# Pairing a minibinder with a strand of a BrnT toxin

A tryptophan is the most distinctive residue of this site on the target, a bacterial toxin of the BrnT family. It sits on a strand near the start of the chain, with a phenylalanine-bearing helix nearby.

Target sequence: MCVGQVVFEWNNEKNAKNKKKHGVDFEEAITIFFNMPLRVVFDPDHSEKEDRYIAIGISIKSRTLVVVHCESEDGKLVRIISARKATKNEAKILLGE

Starting binder: GPNKILELKLEIPKDVDLSEDEAREYLQEQVREMAKENGMDEEKALEMFGGFIEMVIEEAKSQ

The two are predicted to dock like this:
Amino acid sequence: MCVGQVVFEWNNEKNAKNKKKHGVDFEEAITIFFNMPLRVVFDPDHSEKEDRYIAIGISIKSRTLVVVHCESEDGKLVRIISARKATKNEAKILLGE
Amino acid sequence: GPNKILELKLEIPKDVDLSEDEAREYLQEQVREMAKENGMDEEKALEMFGGFIEMVIEEAKSQ
């Protein structure tokens, strides 16, 4: 049996604030994890109890997003912290430019 | 406020010889079930998780 397994989690109030502030909800944000290209950078400065990462990828709305998230050690639990549109320079990093 | 938890577990049985298209349909039905359990629109869920379905198919092909 071949198994794909992931759990996404977020705070509903943070999702609402993020949508109001950045025009991005977390439902769109998680879609970047299923598309290529995707770049993920570990953030050691914020990795106390869970590993914190910054992901850059392309959403199902064809937008390049920057998504801050925490992951469990096995990567199967992903907690979304914030999401926004990438800047032009950040989008160039994703494309290798 | 309360947290949203969205659990996605997609399985392809290894005992059955499925074509890629049959495997995709099988996984799509699992996404529809997950959508129902979470009060999500089924067609929106299929759009959101289409890439995840393809990742599971590709993993199965590599094994």
């Amino acid at each position: 049996m071949c198994v794909g397994q992931v759990v996404f989690e977020w705070n509903n109030e943070k999702n609402a604030k993020n949508k109001k502030k950045h025009g991005v909800d977390f439902e769109e944000a998680i879609t970047i994890f299923f598309n290529m290209p995707l770049r993920v950078v570990f953030d050691p400065d914020h990795s106390e109890k869970e590993d914190r990462y910054i992901a850059i990828g392309i959403s199902i709305k064809s937008r390049t997003l920057v998504v801050v998230h925490c992951e469990s050690e096995d990567g199967k639990l992903v907690r979304i912290i914030s999401a926004r549109k990438a800047t032009k320079n950040e989008a160039k990093i994703l494309l290798g430019e | 406020g309360p947290n949203k938890i969205l659990e996605l577990k997609l399985e392809i049985p290894k005992d059955v010889d499925l074509s890629e298209d049959e495997a995709r349909e099988y996984l799509q039905e699992q996404v529809r079930e997950m959508a129902k359990e979470n009060g999500m629109d089924e067609e929106k869920a299929l759009e959101m998780f289409g890439g995840f379905i393809e990742m599971v198919i590709e993993e199965a092909k590599s094994q």

The binder's first strand pairs with the target's from C2 to W10, and its second helix rests against target E27, I30, T31 and F34. All structures and outcomes here are computed, not measured in a laboratory. Each candidate is compared with the template, the best design so far, and every replacement is in the binder.

## The paired strands

Problem: Does L8->Q/E59->A reduce the binder's hold on the target?

Solution: Yes, the predicted hold falls sharply, and no reliable pose emerges. Binder L8 had a backbone hydrogen bond to target V6, and helix residue E59 touched target C2. Glutamine can make the same backbone bond, so lost hydrophobic bulk may matter, though either replacement could be responsible.

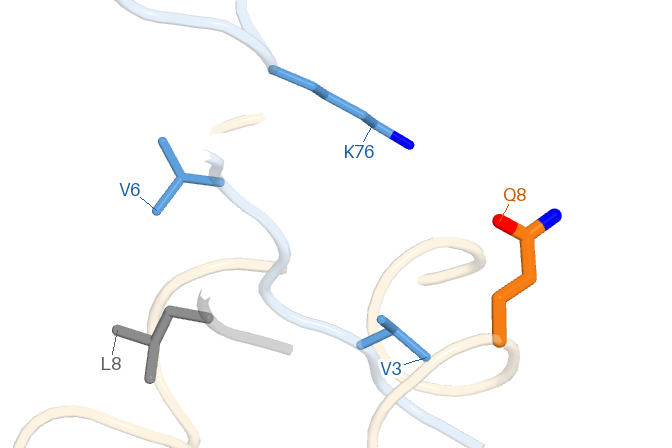
L8->Q laid onto the earlier pose near target V3, V6 and K76, with the old side chain gray, the new one orange and target residues blue. These views use one predicted model apiece and draw its polar contacts as dashes; a bond that most other predictions lack is treated as absent in the text.

Problem: Does N3->Q/I5->Y sacrifice binding strength?

Solution: Yes, much of the predicted strength goes, and the placement becomes uncertain. Binder N3 hydrogen-bonded to target E9 and lay against W10, while I5 only grazed the target strand. A longer amide may miss E9, or tyrosine may crowd the pairing.

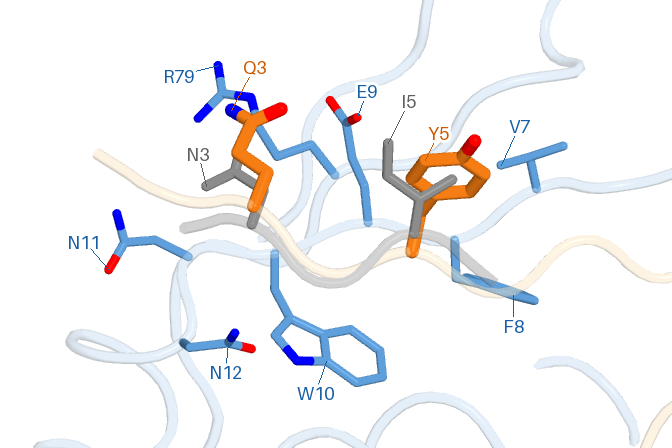
N3->Q/I5->Y beside target V7, F8, E9 and W10.

Problem: Is a colleague right that E7->G/F52->M binds more poorly than the template?

Solution: Yes, far more poorly in the prediction, with no dependable pose. Binder E7 leaned on target V7, and F52 covered target G4, Q5, V6 and F34. Glycine tends to destabilize strands and methionine lacks a flat ring, so both are plausible causes.

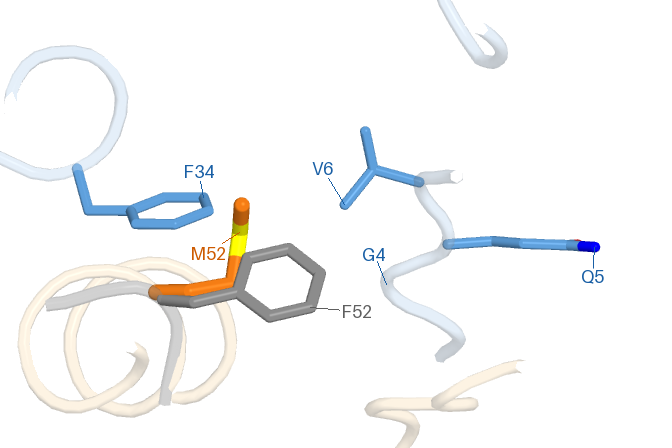
F52->M laid onto the earlier pose near target G4, Q5, V6 and F34.

Problem: Would dropping I5->V/L10->Y mean missing a better binder?

Solution: No, predicted binding declines steeply and the arrangement is unresolved. Binder I5 was peripheral, whereas L10 bonded to target G4 through the backbone. Tyrosine may fit poorly in leucine's place, but its effect cannot be separated from valine's.

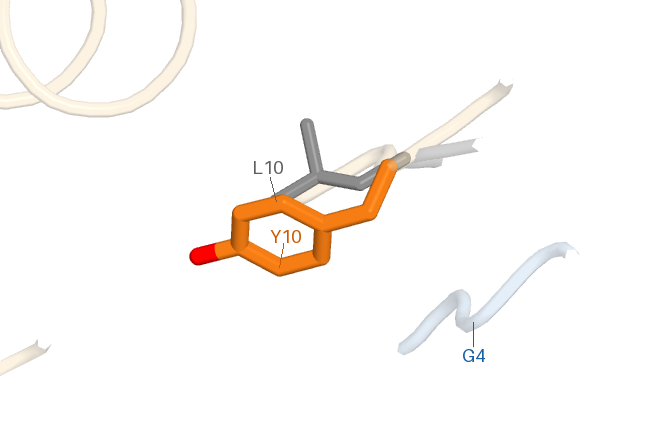
L10->Y beside target G4.

## The helix face and the strand alongside

Problem: Does binding go down after K4->M/F52->Y?

Solution: No, predicted binding goes up, and this candidate becomes the template. Binder M4 keeps lysine's backbone bond and side-chain contact with target W10, where an uncharged chain may suit the indole ring. Y52 keeps an aromatic ring against target V6 and F34, though contact with G4 and Q5 lessens.

Elsewhere, binder K44 reaches target E27 and F49 reaches target F8, while binder N3, K9 and E11 ease away from target E9, V3 and M1, respectively. Neither replacement can claim the gain alone.

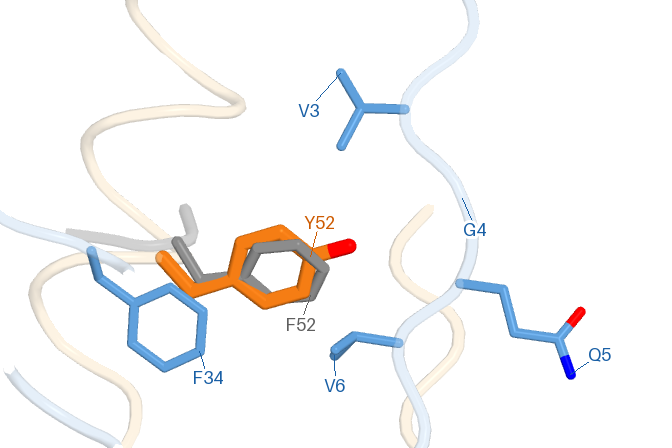
F52->Y among target V3, G4, Q5, V6 and F34.

Problem: Does L10->P/K44->Y make a weaker binder?

Solution: Yes, a much weaker one by prediction, without a trustworthy pose. Proline lacks the amide hydrogen used in strand pairing, which probably disrupts the link between binder position 10 and target G4. Tyrosine also removes the positive charge of binder K44 beside target E27.

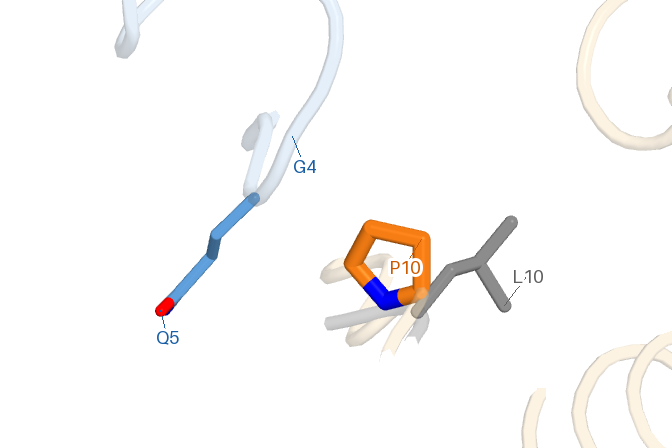
L10->P beside target G4 and Q5.

Problem: Does L6->I/I12->F loosen the hold on the target?

Solution: No, the modelled hold becomes firmer, and both replacements enter the template. Like leucine, binder I6 bonds to the backbone of target F8 and touches W10, and its β-branched shape generally favors strands. Binder I12 had no lasting contact in the previous template, but F12 bonds to the backbone of target M1 and rests on V3.

Binder L10 adds a backbone bond to target V3, and E11 meets target M1 and C2. The ring may anchor this end of the pairing, although I6 could contribute.

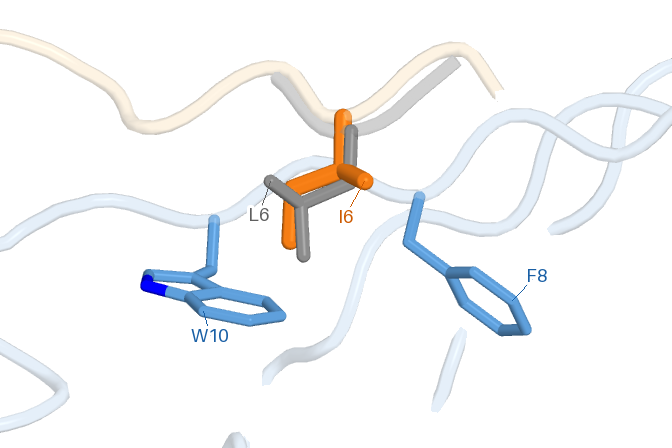
L6->I beside target F8 and W10.

Problem: Does L10->I/E47->S cost binding strength?

Solution: Yes, the computed loss is large, and the pose is in doubt. Binder L10 made backbone bonds to target V3 and G4, while helix residue E47 merely brushed target T31 and I60. These contacts do not explain the loss, though leucine's exact shape may matter and serine is a poorer helix former.

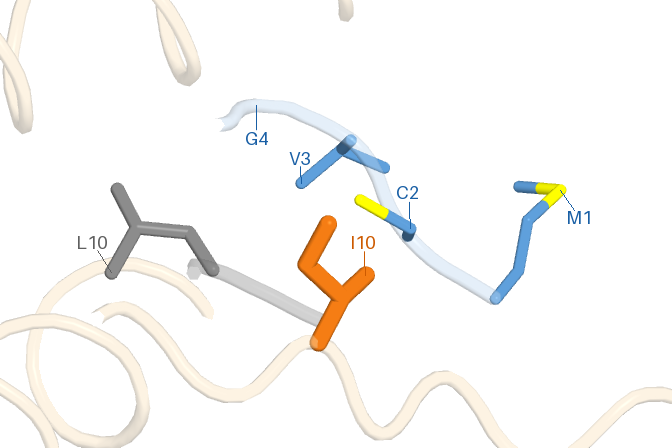
L10->I laid onto the earlier pose near target M1, C2, V3 and G4.

## The strand's ends and flanks

Problem: Is it true that P2->N/F12->I binds more poorly than the template?

Solution: Yes, predicted binding is poorer. Binder N2 keeps proline's backbone bond to target N12 and adds hydrogen bonding and side-chain contact there. At the other end, binder I12 bonds to target C2 instead of M1 and loses V3, while K14 takes over from E11 against target M1. Losing the ring may outweigh the new polar contacts.

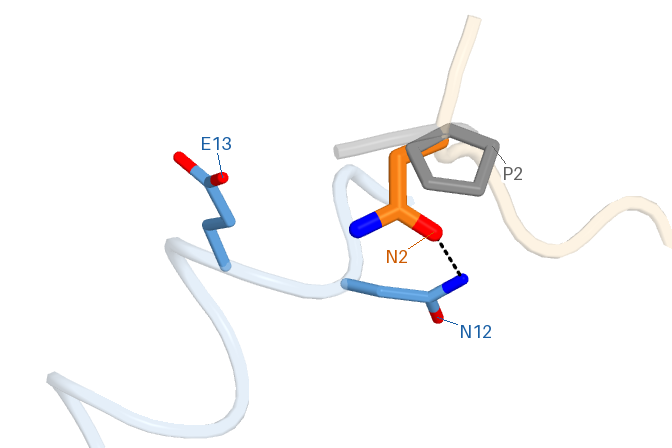
P2->N beside target N12 and E13.

Problem: Would leaving out K14->T/E59->K mean overlooking a better binder?

Solution: No, it is expected to bind about the same, and the template stays. Neither original residue has a persistent target contact in this template. Binder T14 just skims target M1 and K59 stays clear, which probably explains why even a charge reversal is tolerated.

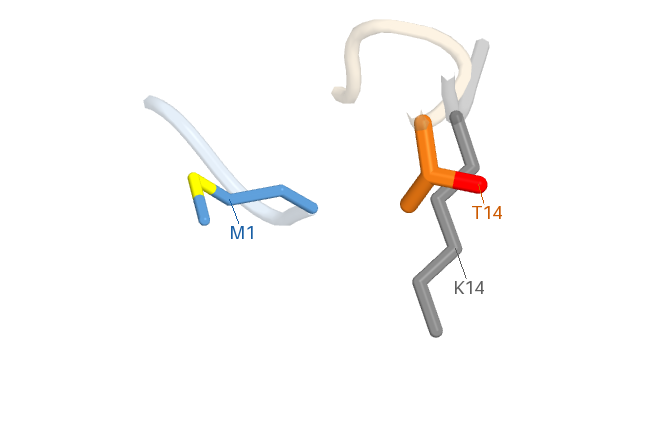
K14->T near target M1.

Problem: After K9->A/F12->G, does binding fall?

Solution: Yes, it falls a long way in the prediction, leaving no credible pose. Binder K9 lay against target C2, and F12 engaged target M1 and V3. Trimming both side chains probably leaves this end of the strand unsupported and too flexible.

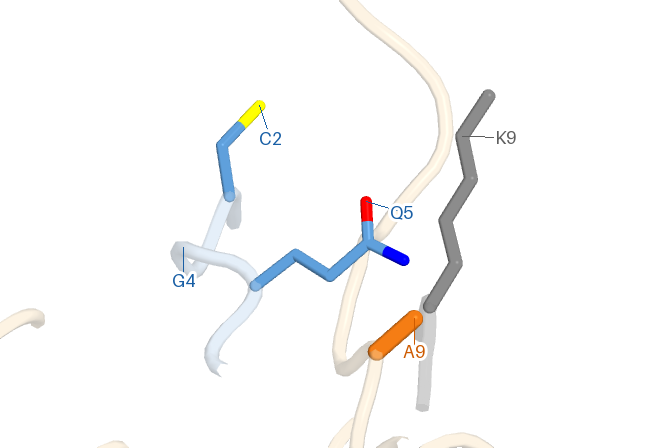
K9->A beside target C2, G4 and Q5.

Problem: Does M4->Y/I6->L weaken the binder?

Solution: Yes, it is predicted to be far weaker. Binder Y4 retains methionine's contacts with target W10, while L6 keeps the backbone bond to target F8 but loses W10. Binder P2 loses its backbone bond to target N12, although G1 and N3 gain hydrogen bonds to target N11 and E9. Leucine touched W10 in an earlier template, so the bulky tyrosine may be disturbing this corner.

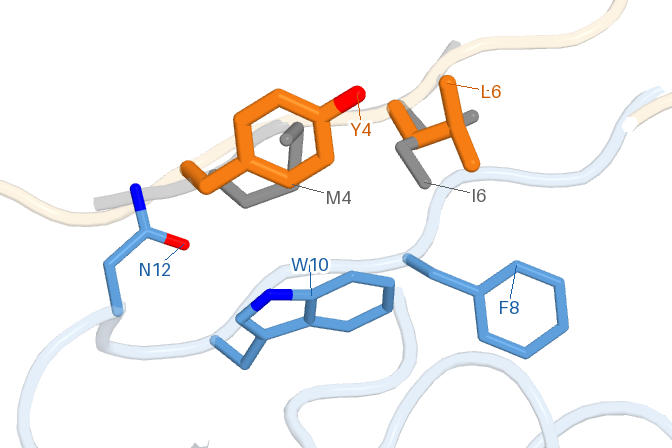
M4->Y/I6->L around target F8, W10 and N12.

Problem: Does I5->L/E47->K reduce the hold on the target?

Solution: No, the predicted hold is about the same, so the template stands. Binder position 5 still only grazes target V7, F8 and E9, and position 47 now brushes I60 without T31. Binder L8 gains contact with target V6, while E7 loses a hydrogen bond to target Q5. Both replaced positions seem marginal to the interface.

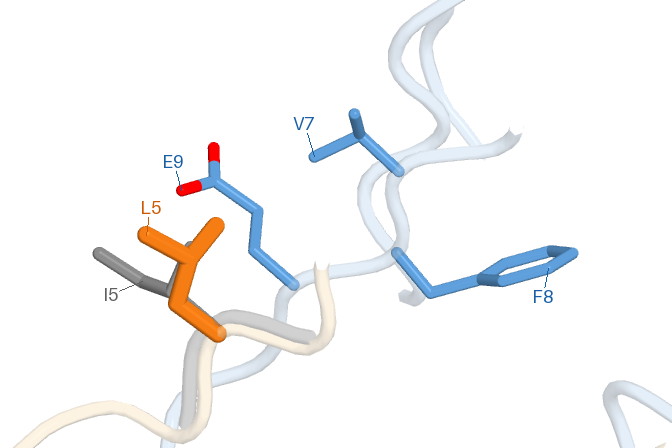
I5->L beside target V7, F8 and E9.

## Around the target's N-terminus and helix

Problem: Does L8->E/E11->Y sacrifice binding strength?

Solution: Yes, heavily by prediction, and no convincing pose remains. Binder L8 paired with target V6, and E11 lay against target M1 and C2. As with glutamine earlier, a polar side chain at position 8 may suit its hydrophobic neighbor poorly, but neither was tested alone.

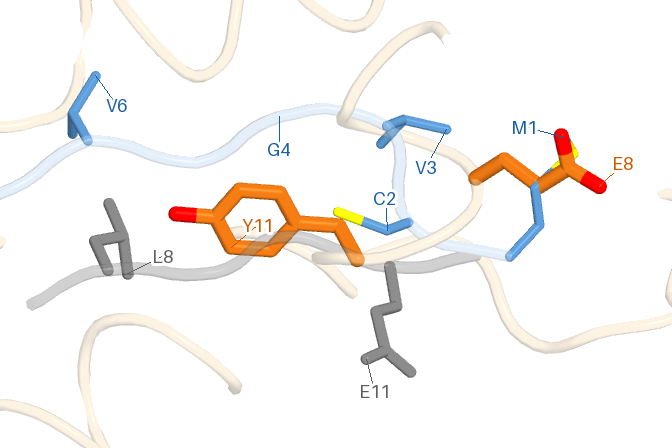
L8->E/E11->Y laid onto the earlier pose near target M1, C2, V3 and V6.

Problem: Is a colleague right that I5->A/F12->W binds less well than the template?

Solution: Yes, the predicted drop is large. Binder A5 slips out of reach of target V7, and W12 keeps neither phenylalanine's backbone bond to target M1 nor its contact with V3. The indole may be too large, and alanine may also weaken the strand.

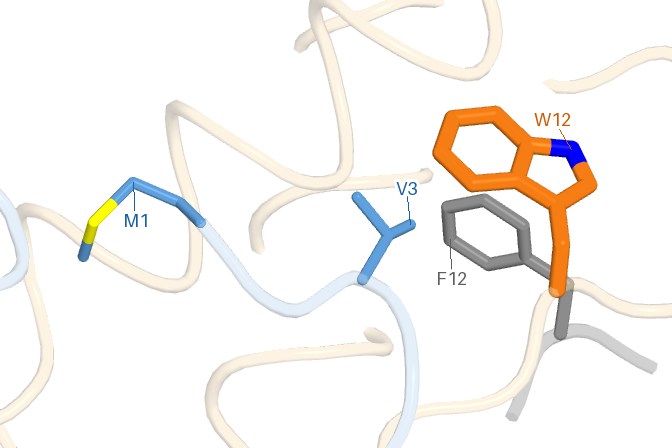
F12->W near target M1 and V3.

Problem: Would discarding P2->H/M48->N mean losing a better binder?

Solution: No, computed binding declines greatly. Binder H2 preserves the backbone bond to target N12 and adds hydrogen bonding there. Binder N48 touches target T31 instead of E27, and K44 loses E27 too. Short, polar asparagine may unsettle this part of the helix, though histidine's share is unknown.

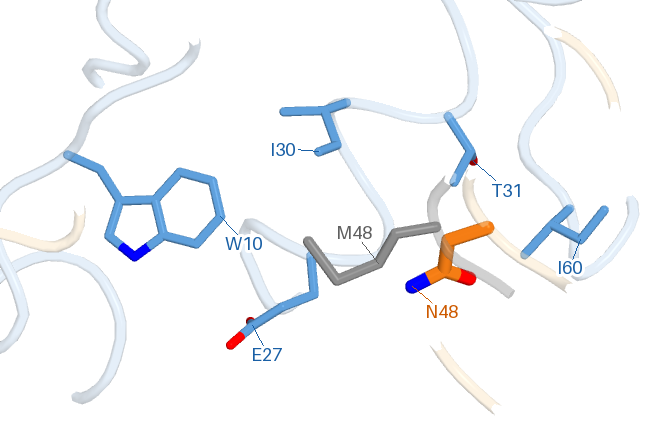
M48->N near target W10, E27, I30, T31 and I60.

Problem: Does binding go down with F12->Y/M55->Y?

Solution: Yes, it is predicted to drop sharply. Binder Y12 only glances off target M1, losing the backbone bond and V3, while Y55 gives up methionine's contact with target F34. Binder Y52 gains a hydrogen bond to the backbone of target G4, evidently too little compensation. Either new tyrosine may fit badly against its hydrophobic partner.

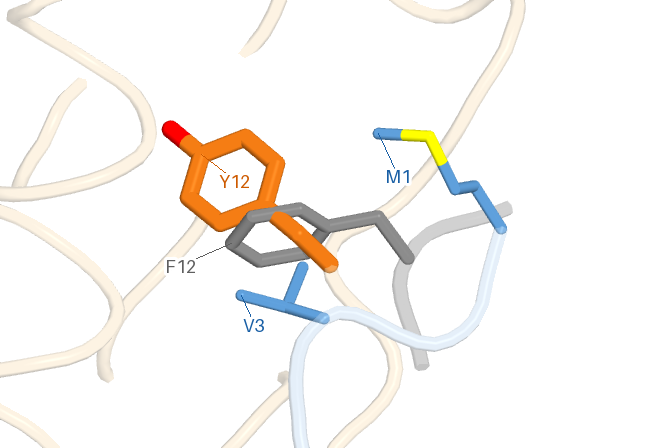
F12->Y near target M1 and V3.

## What the site asks of a binder

The best design carries K4->M/L6->I/I12->F/F52->Y. It is predicted to bind far better than the starting binder, with a confidently modelled interface.

Final binder: GPNMIIELKLEFPKDVDLSEDEAREYLQEQVREMAKENGMDEEKALEMFGGYIEMVIEEAKSQ

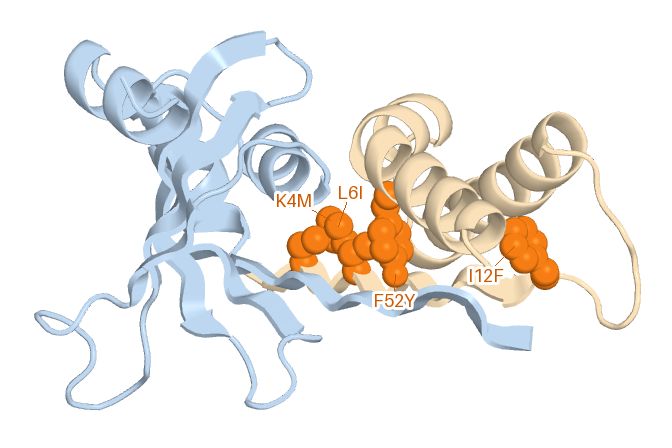
The final complex, with the target pale blue, the binder pale orange and side chains that differ from the start as orange spheres.

The predictions favor an unbroken binder strand whose even positions, 4 through 12, pair with the target backbone from W10 to M1. They favor methionine at 4 and isoleucine at 6 against target W10, leucines at 8 and 10, and phenylalanine at 12 against target V3. On the binder helix, they favor aromatic F49 and Y52 with flexible M55 around target F34, and long K44 and M48 beside target E27.

Binder positions 14 and 59 appear tolerant, while 5 and 47 accept leucine and lysine. Because replacements came in pairs, the cautions are inferences: avoid glycine or proline in the strand, polar residues at 8, a short polar residue at 48, and departures from leucine at 10 or phenylalanine at 12. In these predictions, extra hydrogen bonds at the edges do not make up for lost contact along the strand and helix.